Client: The target is a YdhG-like domain-containing protein, possibly just one domain of it, and my starting design is a helical minibinder of 68 residues.

Target: MKKSGSTEGTSGKSPSQLIDARIEELGDWRGEMLARLRALIKQADPEVVEEWKWRGVPVWEHAGIICTGETYKAVVKMTFAKGAALEDPSGLFNSSLEGNTRRAIDFHEGETINEEALKALIRAAVALNTSVRRR

Starting binder: NRRLLRRFRRVVRRLLRSGELTPRQARRVLRAIDRAERGEEDIMDFFYAQPSLSGAMAALREIEDEFQ

Modelled complex:
């Protein structure tokens, strides 16, 4: 019997589909925030690859991990894998400040995103990944 | 946060008893907790390097959510 291309019911979802589902399942300000952060990531880096790791964490990659987007009861957390090596002139990082490598931004309900600063930070993270790789 | 790490240590021991962690895995996580308590390592950095420990990492994230 030929294995057809059917994806009925039992096929795994792509990482992007899992992120879509998470945003929809949240159904509140956290879903809206995660959706907006995702859009800003894609605007800063149209070539970004979406992944789903550690059994439930959205991950954005370009020549390595750029950042993750985790949702908690009261916080949406954006963690930059190499955040300790990034300049943060606008002071966006507010969490994981003692980490050796990573830094994070905790977003709370009602907060606005400094969108241009965030995109600049994402571009710097991509540049860091790609500069190491090109060498 | 010592309260968070103390609670996580108890969860790790439970995962060992249930067989979800091997003795070797549990020892590695408990040592990472010890380092985190001493300020020598961020416990999440340890887990990002350990994909085989995703279940223990998920448990830590649930505890973090409770502590906000």
């Amino acid at each position: 019997m030929k294995k057809s291309g059917s994806t009925e019911g039992t096929s795994g979802k792509s990482p992007s589909q899992l992120i879509d589902a998470r945003i929809e399942e949240l159904g509140d300000w956290r879903g809206e925030m995660l959706a907006r952060l995702r859009a800003l990531i894609k605007q800063a880096d149209p070539e970004v690859v979406e992944e789903w790791k550690w059994r439930g964490v959205p991950v954005w990659e370009h020549a390595g991990i750029i950042c993750t987007g985790e949702t908690y009861k009261a916080v949406v957390k954006m963690t930059f894998a190499k955040g300790a090596a990034l300049e943060d002139p606008s002071g966006l990082f507010n969490s994981s400040l003692e980490g050796n490598t990573r830094r994070a931004i905790d977003f709370h309900e009602g907060e606005t995103i400094n969108e241009e600063a965030l995109k600049a930070l994402i571009r710097a993270a991509v540049a860091l990944n790609t500069s190491v790789r090109r060498r | 946060n010592r309260r968070l790490l103390r609670r996580f240590r108890r969860v790790v021991r439970r995962l060992l008893r249930s067989g979800e962690l091997t003795p070797r895995q549990a020892r590695r996580v408990l040592r990472a907790i010890d380092r985190a308590e001493r300020g020598e390592e961020d416990i999440m950095d340890f887990f990002y390097a350990q994909p085989s420990l995703s279940g223990a990492m998920a448990a830590l994230r649930e505890i973090e959510d409770e502590f906000q």

What is the site like?

Consultant: It combines the target's strand residues V57, T68, E70 and T71 with its loop residues W54, R55, I65, Y72, K73, V75, A81 and G99 through R102, a mix of nonpolar and charged surface. Every structure and every effect on binding I describe is computed, not measured. Each variant is compared with the parent, meaning the best design up to that point.

Client: Which way does binding move for the F47L+G55A+M57Y variant?

Consultant: Upward: it is predicted to improve, and this becomes the parent. The starting design has no reliable placement on the target. Now the binder's Y57, in helix 4, rests against the target's W54 and hydrogen-bonds to its E70. Binder residues L47 and A55 only graze the target's W54 and R55, respectively. Tyrosine looks the likeliest contributor, but three simultaneous mutations leave the credit unassigned.

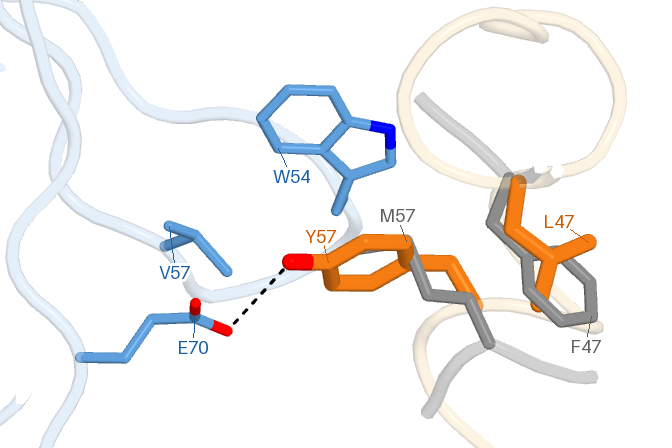
M57Y and F47L near the target's W54, V57 and E70, with old side chains gray, new ones orange and target residues blue. Throughout, dashed lines are the polar contacts of just the one model drawn; the text follows the consensus of the predictions, so the two can differ.

Client: If M44D+Y57I+D65V were made, would binding suffer?

Consultant: Yes, it is expected to suffer badly, and no dependable pose remains. In the parent, M44 leans on the target's R102, while D65 lies against the target's Y72 and K73 and hydrogen-bonds to the K73 backbone. Valine cannot make that bond, and isoleucine lacks Y57's ring and hydroxyl. Any of the three could be responsible.

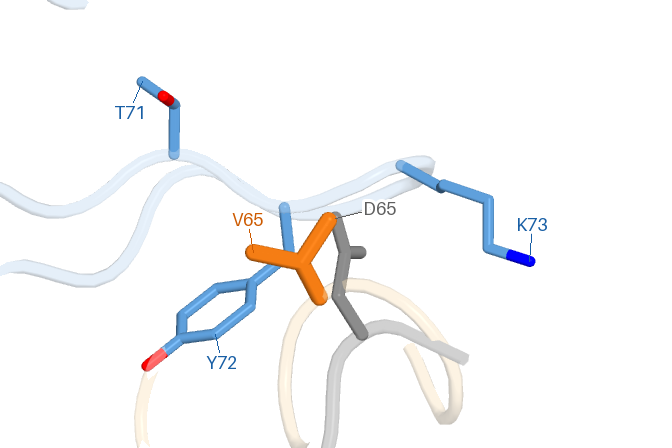
D65V beside the target's T71, Y72 and K73.

Client: Would the binder bind better or worse after D45N?

Consultant: Far worse, by prediction, with no trustworthy pose. D45, in helix 3, forms a salt bridge with the target's R102 and a hydrogen bond to its N100 backbone. Asparagine is almost the same size but neutral, so I infer that the negative charge matters here.

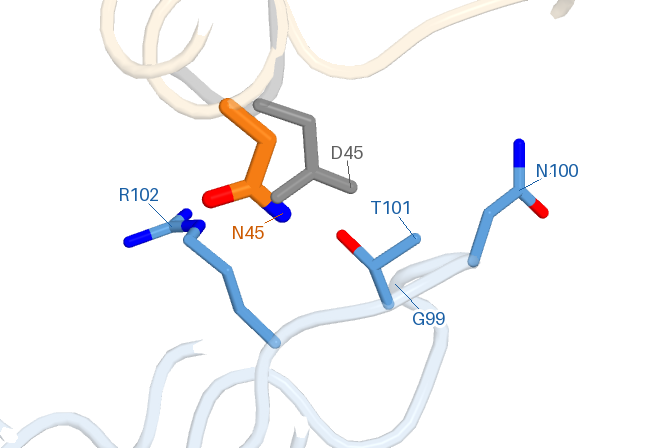
D45N, laid onto the parent's pose, by the target's G99, N100, T101 and R102.

Client: Is R61N a gain, a loss or neutral?

Consultant: A predicted loss, and the placement becomes uncertain. From helix 4, R61 lies along the target's E70 and Y72, pairs with the charge of E70 and hydrogen-bonds to the T71 backbone. Asparagine probably has too little reach for that, and it has no positive charge.

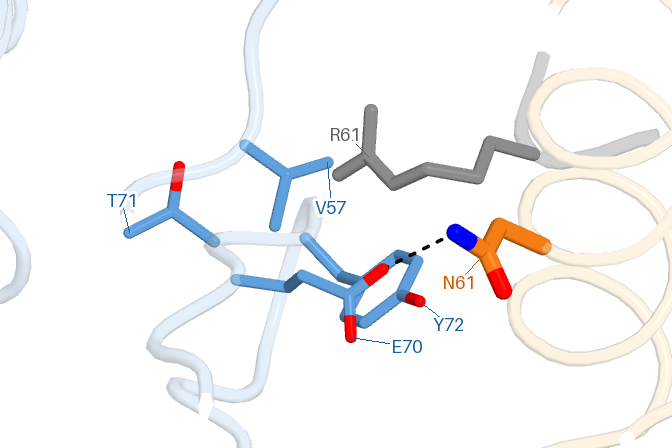
R61N near the target's V57, E70, T71 and Y72.

Client: Does binding rise after Y57F?

Consultant: No, in the model it falls. Phenylalanine still sits against the target's W54, but without the hydroxyl it cannot hydrogen-bond to E70. The binder's R61 also loses its salt bridge to the target's E70 and its bond to the T71 backbone, though it picks up contact with the target's V57. The hydroxyl seems to help organize this whole polar cluster.

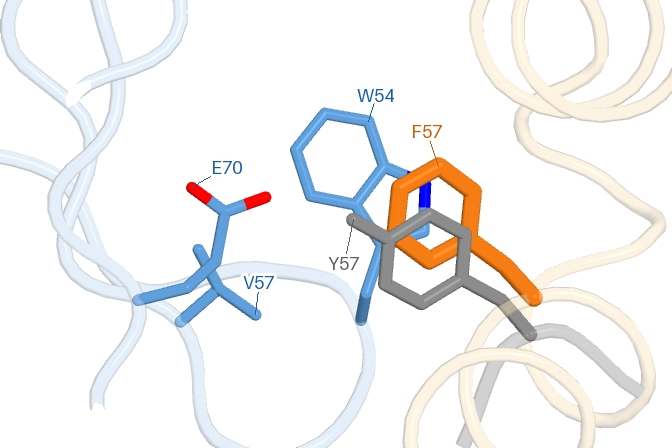
Y57F next to the target's W54, V57 and E70.

Client: Does E20R+D65N reduce binding?

Consultant: Yes, it is predicted to, and the binder has no clear pose. E20, in a binder loop, forms a salt bridge with the target's R55, so arginine there would set like charges together. D65N removes a negative charge near the target's K73. Both are plausible costs, and this variant cannot separate them.

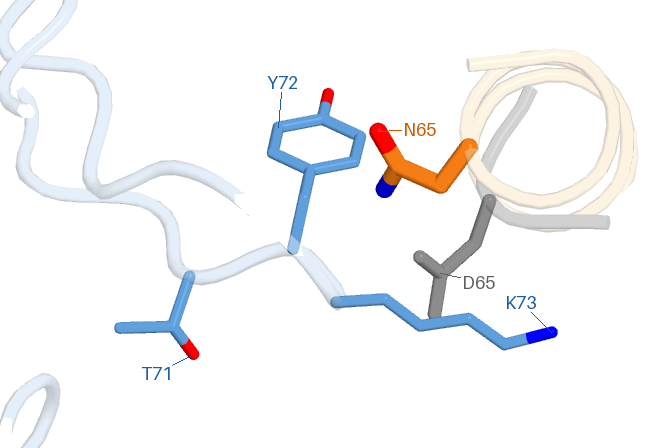
D65N, overlaid on the parent's pose, with the target's T71, Y72 and K73.

Client: In which direction does A55Q+E64D take binding?

Consultant: Downward: computed binding deteriorates, and the pose is unresolved. The binder's A55 only brushes the target's R55, and E64 hydrogen-bonds to the target's Y72. Aspartate keeps the charge but may be too short for that bond, or glutamine may crowd the space alanine occupies.

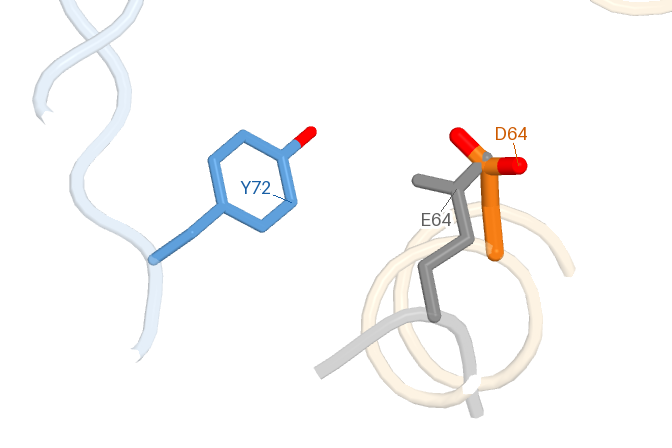
E64D alongside the target's Y72.

Client: Would binding suffer with M44G?

Consultant: No, it is actually predicted to improve, so M44G is carried forward. Methionine in helix 3 lies against the target's R102, whereas glycine scarcely reaches it. Elsewhere, the binder's R61 gains contact with the target's V57, and its Q68 stops packing against the target's Y72. Removing bulk may let the binder settle better, though the contacts give no clear explanation.

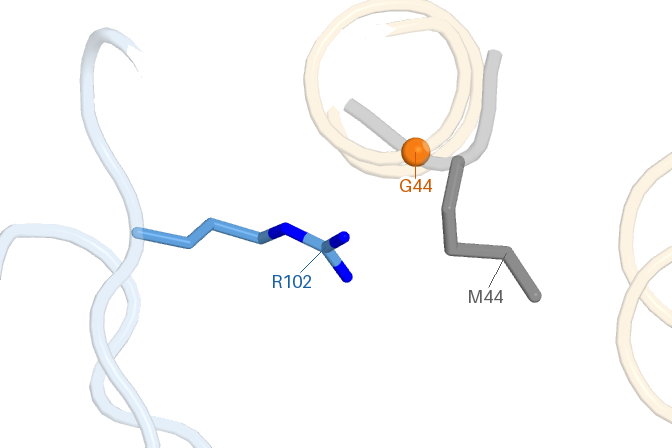
M44G close to the target's R102.

Client: Better or worse after E20D+Y57L?

Consultant: Much worse, apparently, with no convincing pose predicted. Aspartate shortens the binder's reach toward the target's R55. Leucine is nonpolar enough for the target's W54 but offers no hydrogen bond to E70. That fits the result for Y57F, although E20D may share the blame.

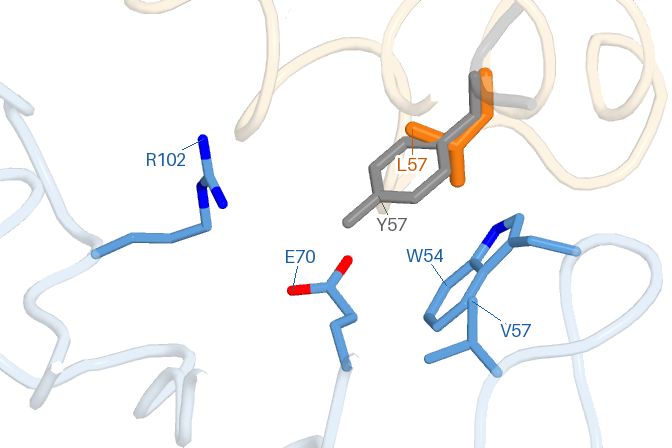
Y57L among the target's W54, V57, E70 and R102.

Client: How would you label Y48F+L60Y: gain, loss or neutral?

Consultant: A modelled gain, and both mutations enter the parent. Y48, in helix 3, nestles among the target's W54, I65, T68, T79, A81 and R102. Phenylalanine keeps all of these except T79. A plain ring may suit this largely nonpolar pocket, where the tyrosine shows no hydrogen bond to the target. Binder position 60 makes no lasting contact with either side chain, but this pair alone cannot exclude an indirect effect.

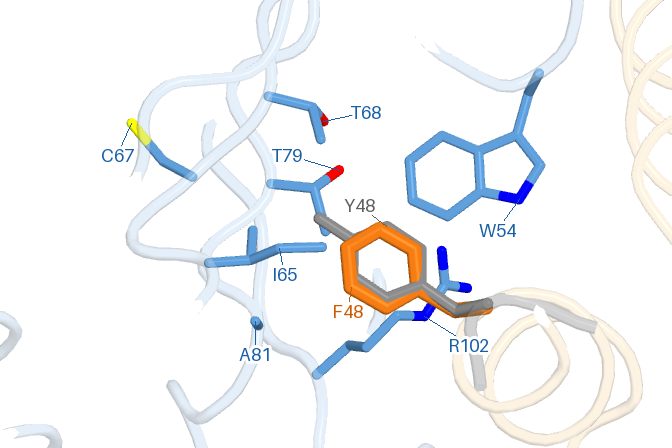
Y48F amid the target's W54, I65, T68, T79, A81 and R102.

Client: Can you determine whether binding rises after Q50D+I63V?

Consultant: Yes, predicted binding rises, and this is the new parent. Neither the binder's loop position 50 nor position 63 in helix 4 touches the target consistently, before or after. The binder's Y57 does gain a hydrogen bond to the target's R102. A small shift in how the helices sit could account for that, but I cannot tie it to either mutation.

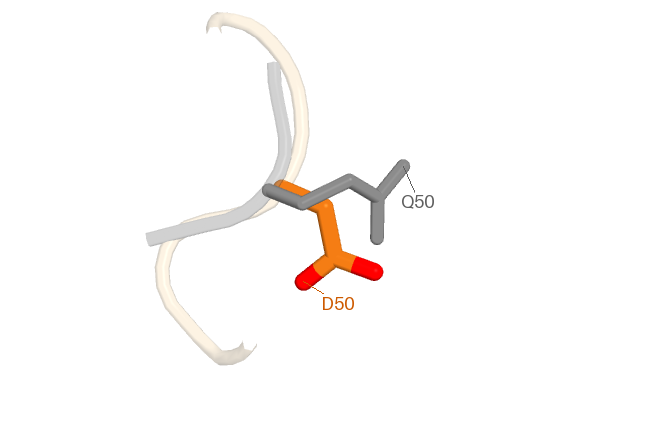
Q50D, with no target residue near enough to be drawn.

Client: Is binding reduced by N1S+L15T?

Consultant: No, it is expected to hold about level, and the parent stays. Position 1 at the binder's tip and position 15 in helix 1 have no persistent contact with the target in either form, which probably explains the tolerance.

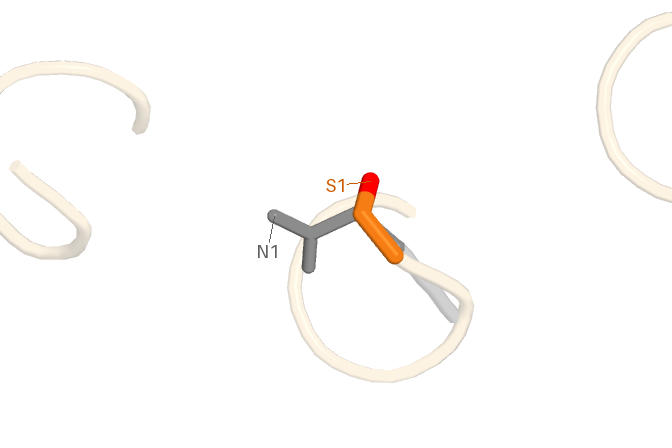
N1S, too far from the target for any of its residues to appear.

Client: What is the direction of any change for E40F+Y57R?

Consultant: Steeply downward in the prediction, and no pose is well supported. E40, in a binder loop, only skims the target's N100. Y57 now engages the target's W54, E70 and R102 together. Arginine could in principle pair with E70, but it gives up the aromatic ring and brings positive charge close to R102. The bulky F40 may contribute too.

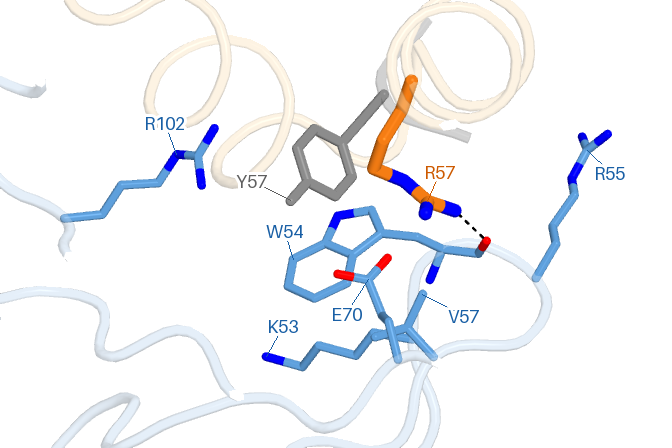
Y57R surrounded by the target's W54, R55, V57, E70 and R102.

Client: If Q25E+S52R were made, would binding suffer?

Consultant: No, it should hold steady according to the model, so the parent is unchanged. Position 25 in the binder's helix 2 and its loop position 52 make no regular target contact before or after. The new charges presumably have nothing on the target to pair or clash with.

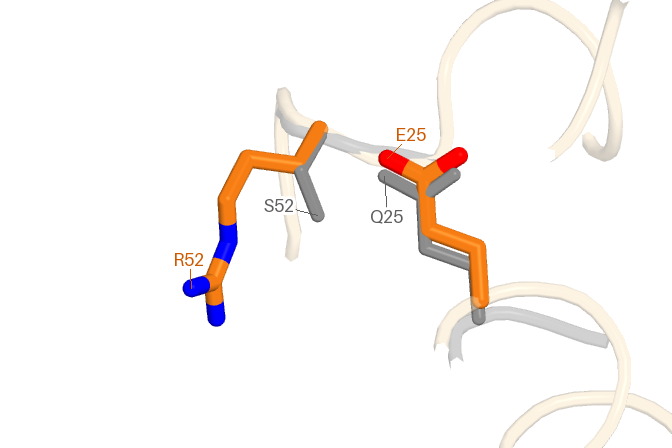
Q25E and S52R, with no target residues close enough to show.

Client: Would it bind better or worse after S54I+Y57L+Q68Y?

Consultant: Far worse, as modelled, despite new contacts. The binder's I54 keeps serine's contact with the target's W54 and adds R55. At the binder's end, Q68 hardly meets the target's Y72 and V75, while Y68 packs against both and also packs and hydrogen-bonds with K77 and D106.

But L57 retains only the target's W54, losing the bonds to E70 and R102. The binder's F48 also parts from the target's I65 and T68, and R61 no longer packs against E70. I infer that gains at the rim do not make up for a loosened center.

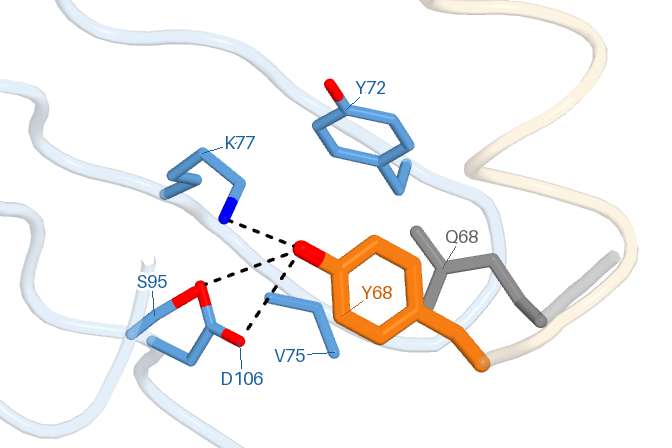
Q68Y near the target's Y72, V75, K77 and D106.

Client: Gain, loss or neutral for F48Y?

Consultant: A computed loss. The ring still meets the target's W54, I65, T68, A81 and R102, but the binder's D45 loses its packing against the target's G99. The added hydroxyl may fit poorly and nudge helix 3. This single reversal supports phenylalanine as a contributor to the predicted gain from Y48F+L60Y.

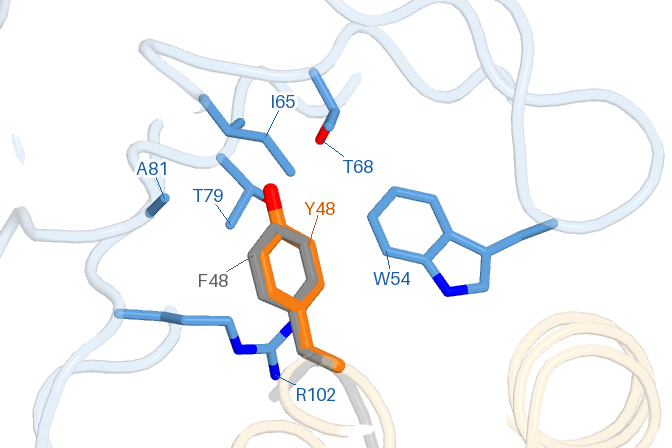
F48Y among the target's W54, I65, T68, T79, A81 and R102.

Client: Does binding rise after D45Q+F48Q+Y57V?

Consultant: No, it is predicted to fall sharply, leaving no credible pose. In the parent, D45 hydrogen-bonds to the backbone of the target's N100, T101 and R102 and to the T101 side chain, and forms a salt bridge with R102. Glutamine removes that charge, F48Q puts a polar group in the ring's pocket, and Y57V discards both ring and hydroxyl. Their separate costs are unknown.

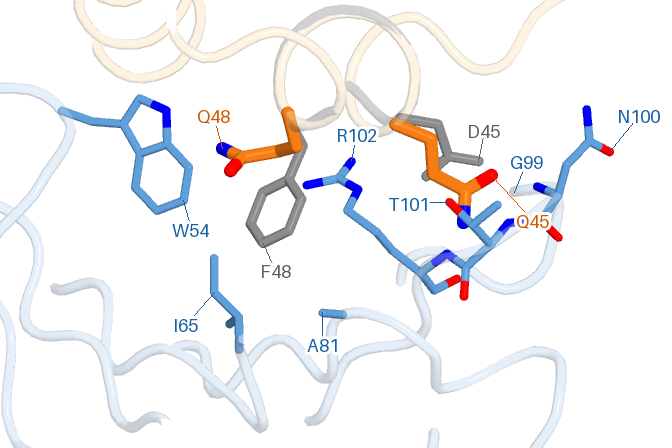
F48Q and D45Q, placed on the parent's pose, by the target's W54, I65, A81 and G99 through R102.

Client: Which design comes out best overall?

Consultant: The one carrying M44G+F47L+Y48F+Q50D+G55A+M57Y+L60Y+I63V. It is predicted to bind far better than the start, with a confidently modelled interface.

Final binder: NRRLLRRFRRVVRRLLRSGELTPRQARRVLRAIDRAERGEEDIGDFLFADPSLSAAYAAYREVEDEFQ

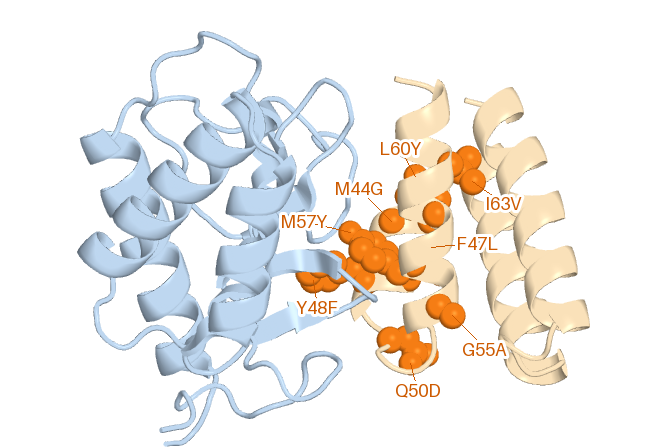
The whole final complex, with the target pale blue, the binder pale orange and side chains that differ from the start as orange spheres.

Client: So what does this target want from a binder?

Consultant: The predictions favor two aromatic rings around the target's W54, flanked by matched charges. Binder position 48 prefers phenylalanine to tyrosine in the pocket that includes the target's I65, T68 and A81. Position 57 wants tyrosine, whose hydroxyl reaches the target's E70 and R102. Position 45 wants aspartate for the target's G99 to R102 loop, and position 61 a long, positive arginine for the target's E70 and T71 backbone. At position 44, glycine does better than methionine.

Around these, the model pairs the binder's E20 with the target's R55, D42 with R102, E64 with Y72, and D65 with Y72 and K73. The binder's small S54 and A58 rest on the target's W54 and R55, respectively. Support for these is weaker, since none is changed alone.

The predictions argue against neutralizing D45, shortening R61, adding a hydroxyl to F48, replacing Y57, or trading these central contacts for new ones at the edge.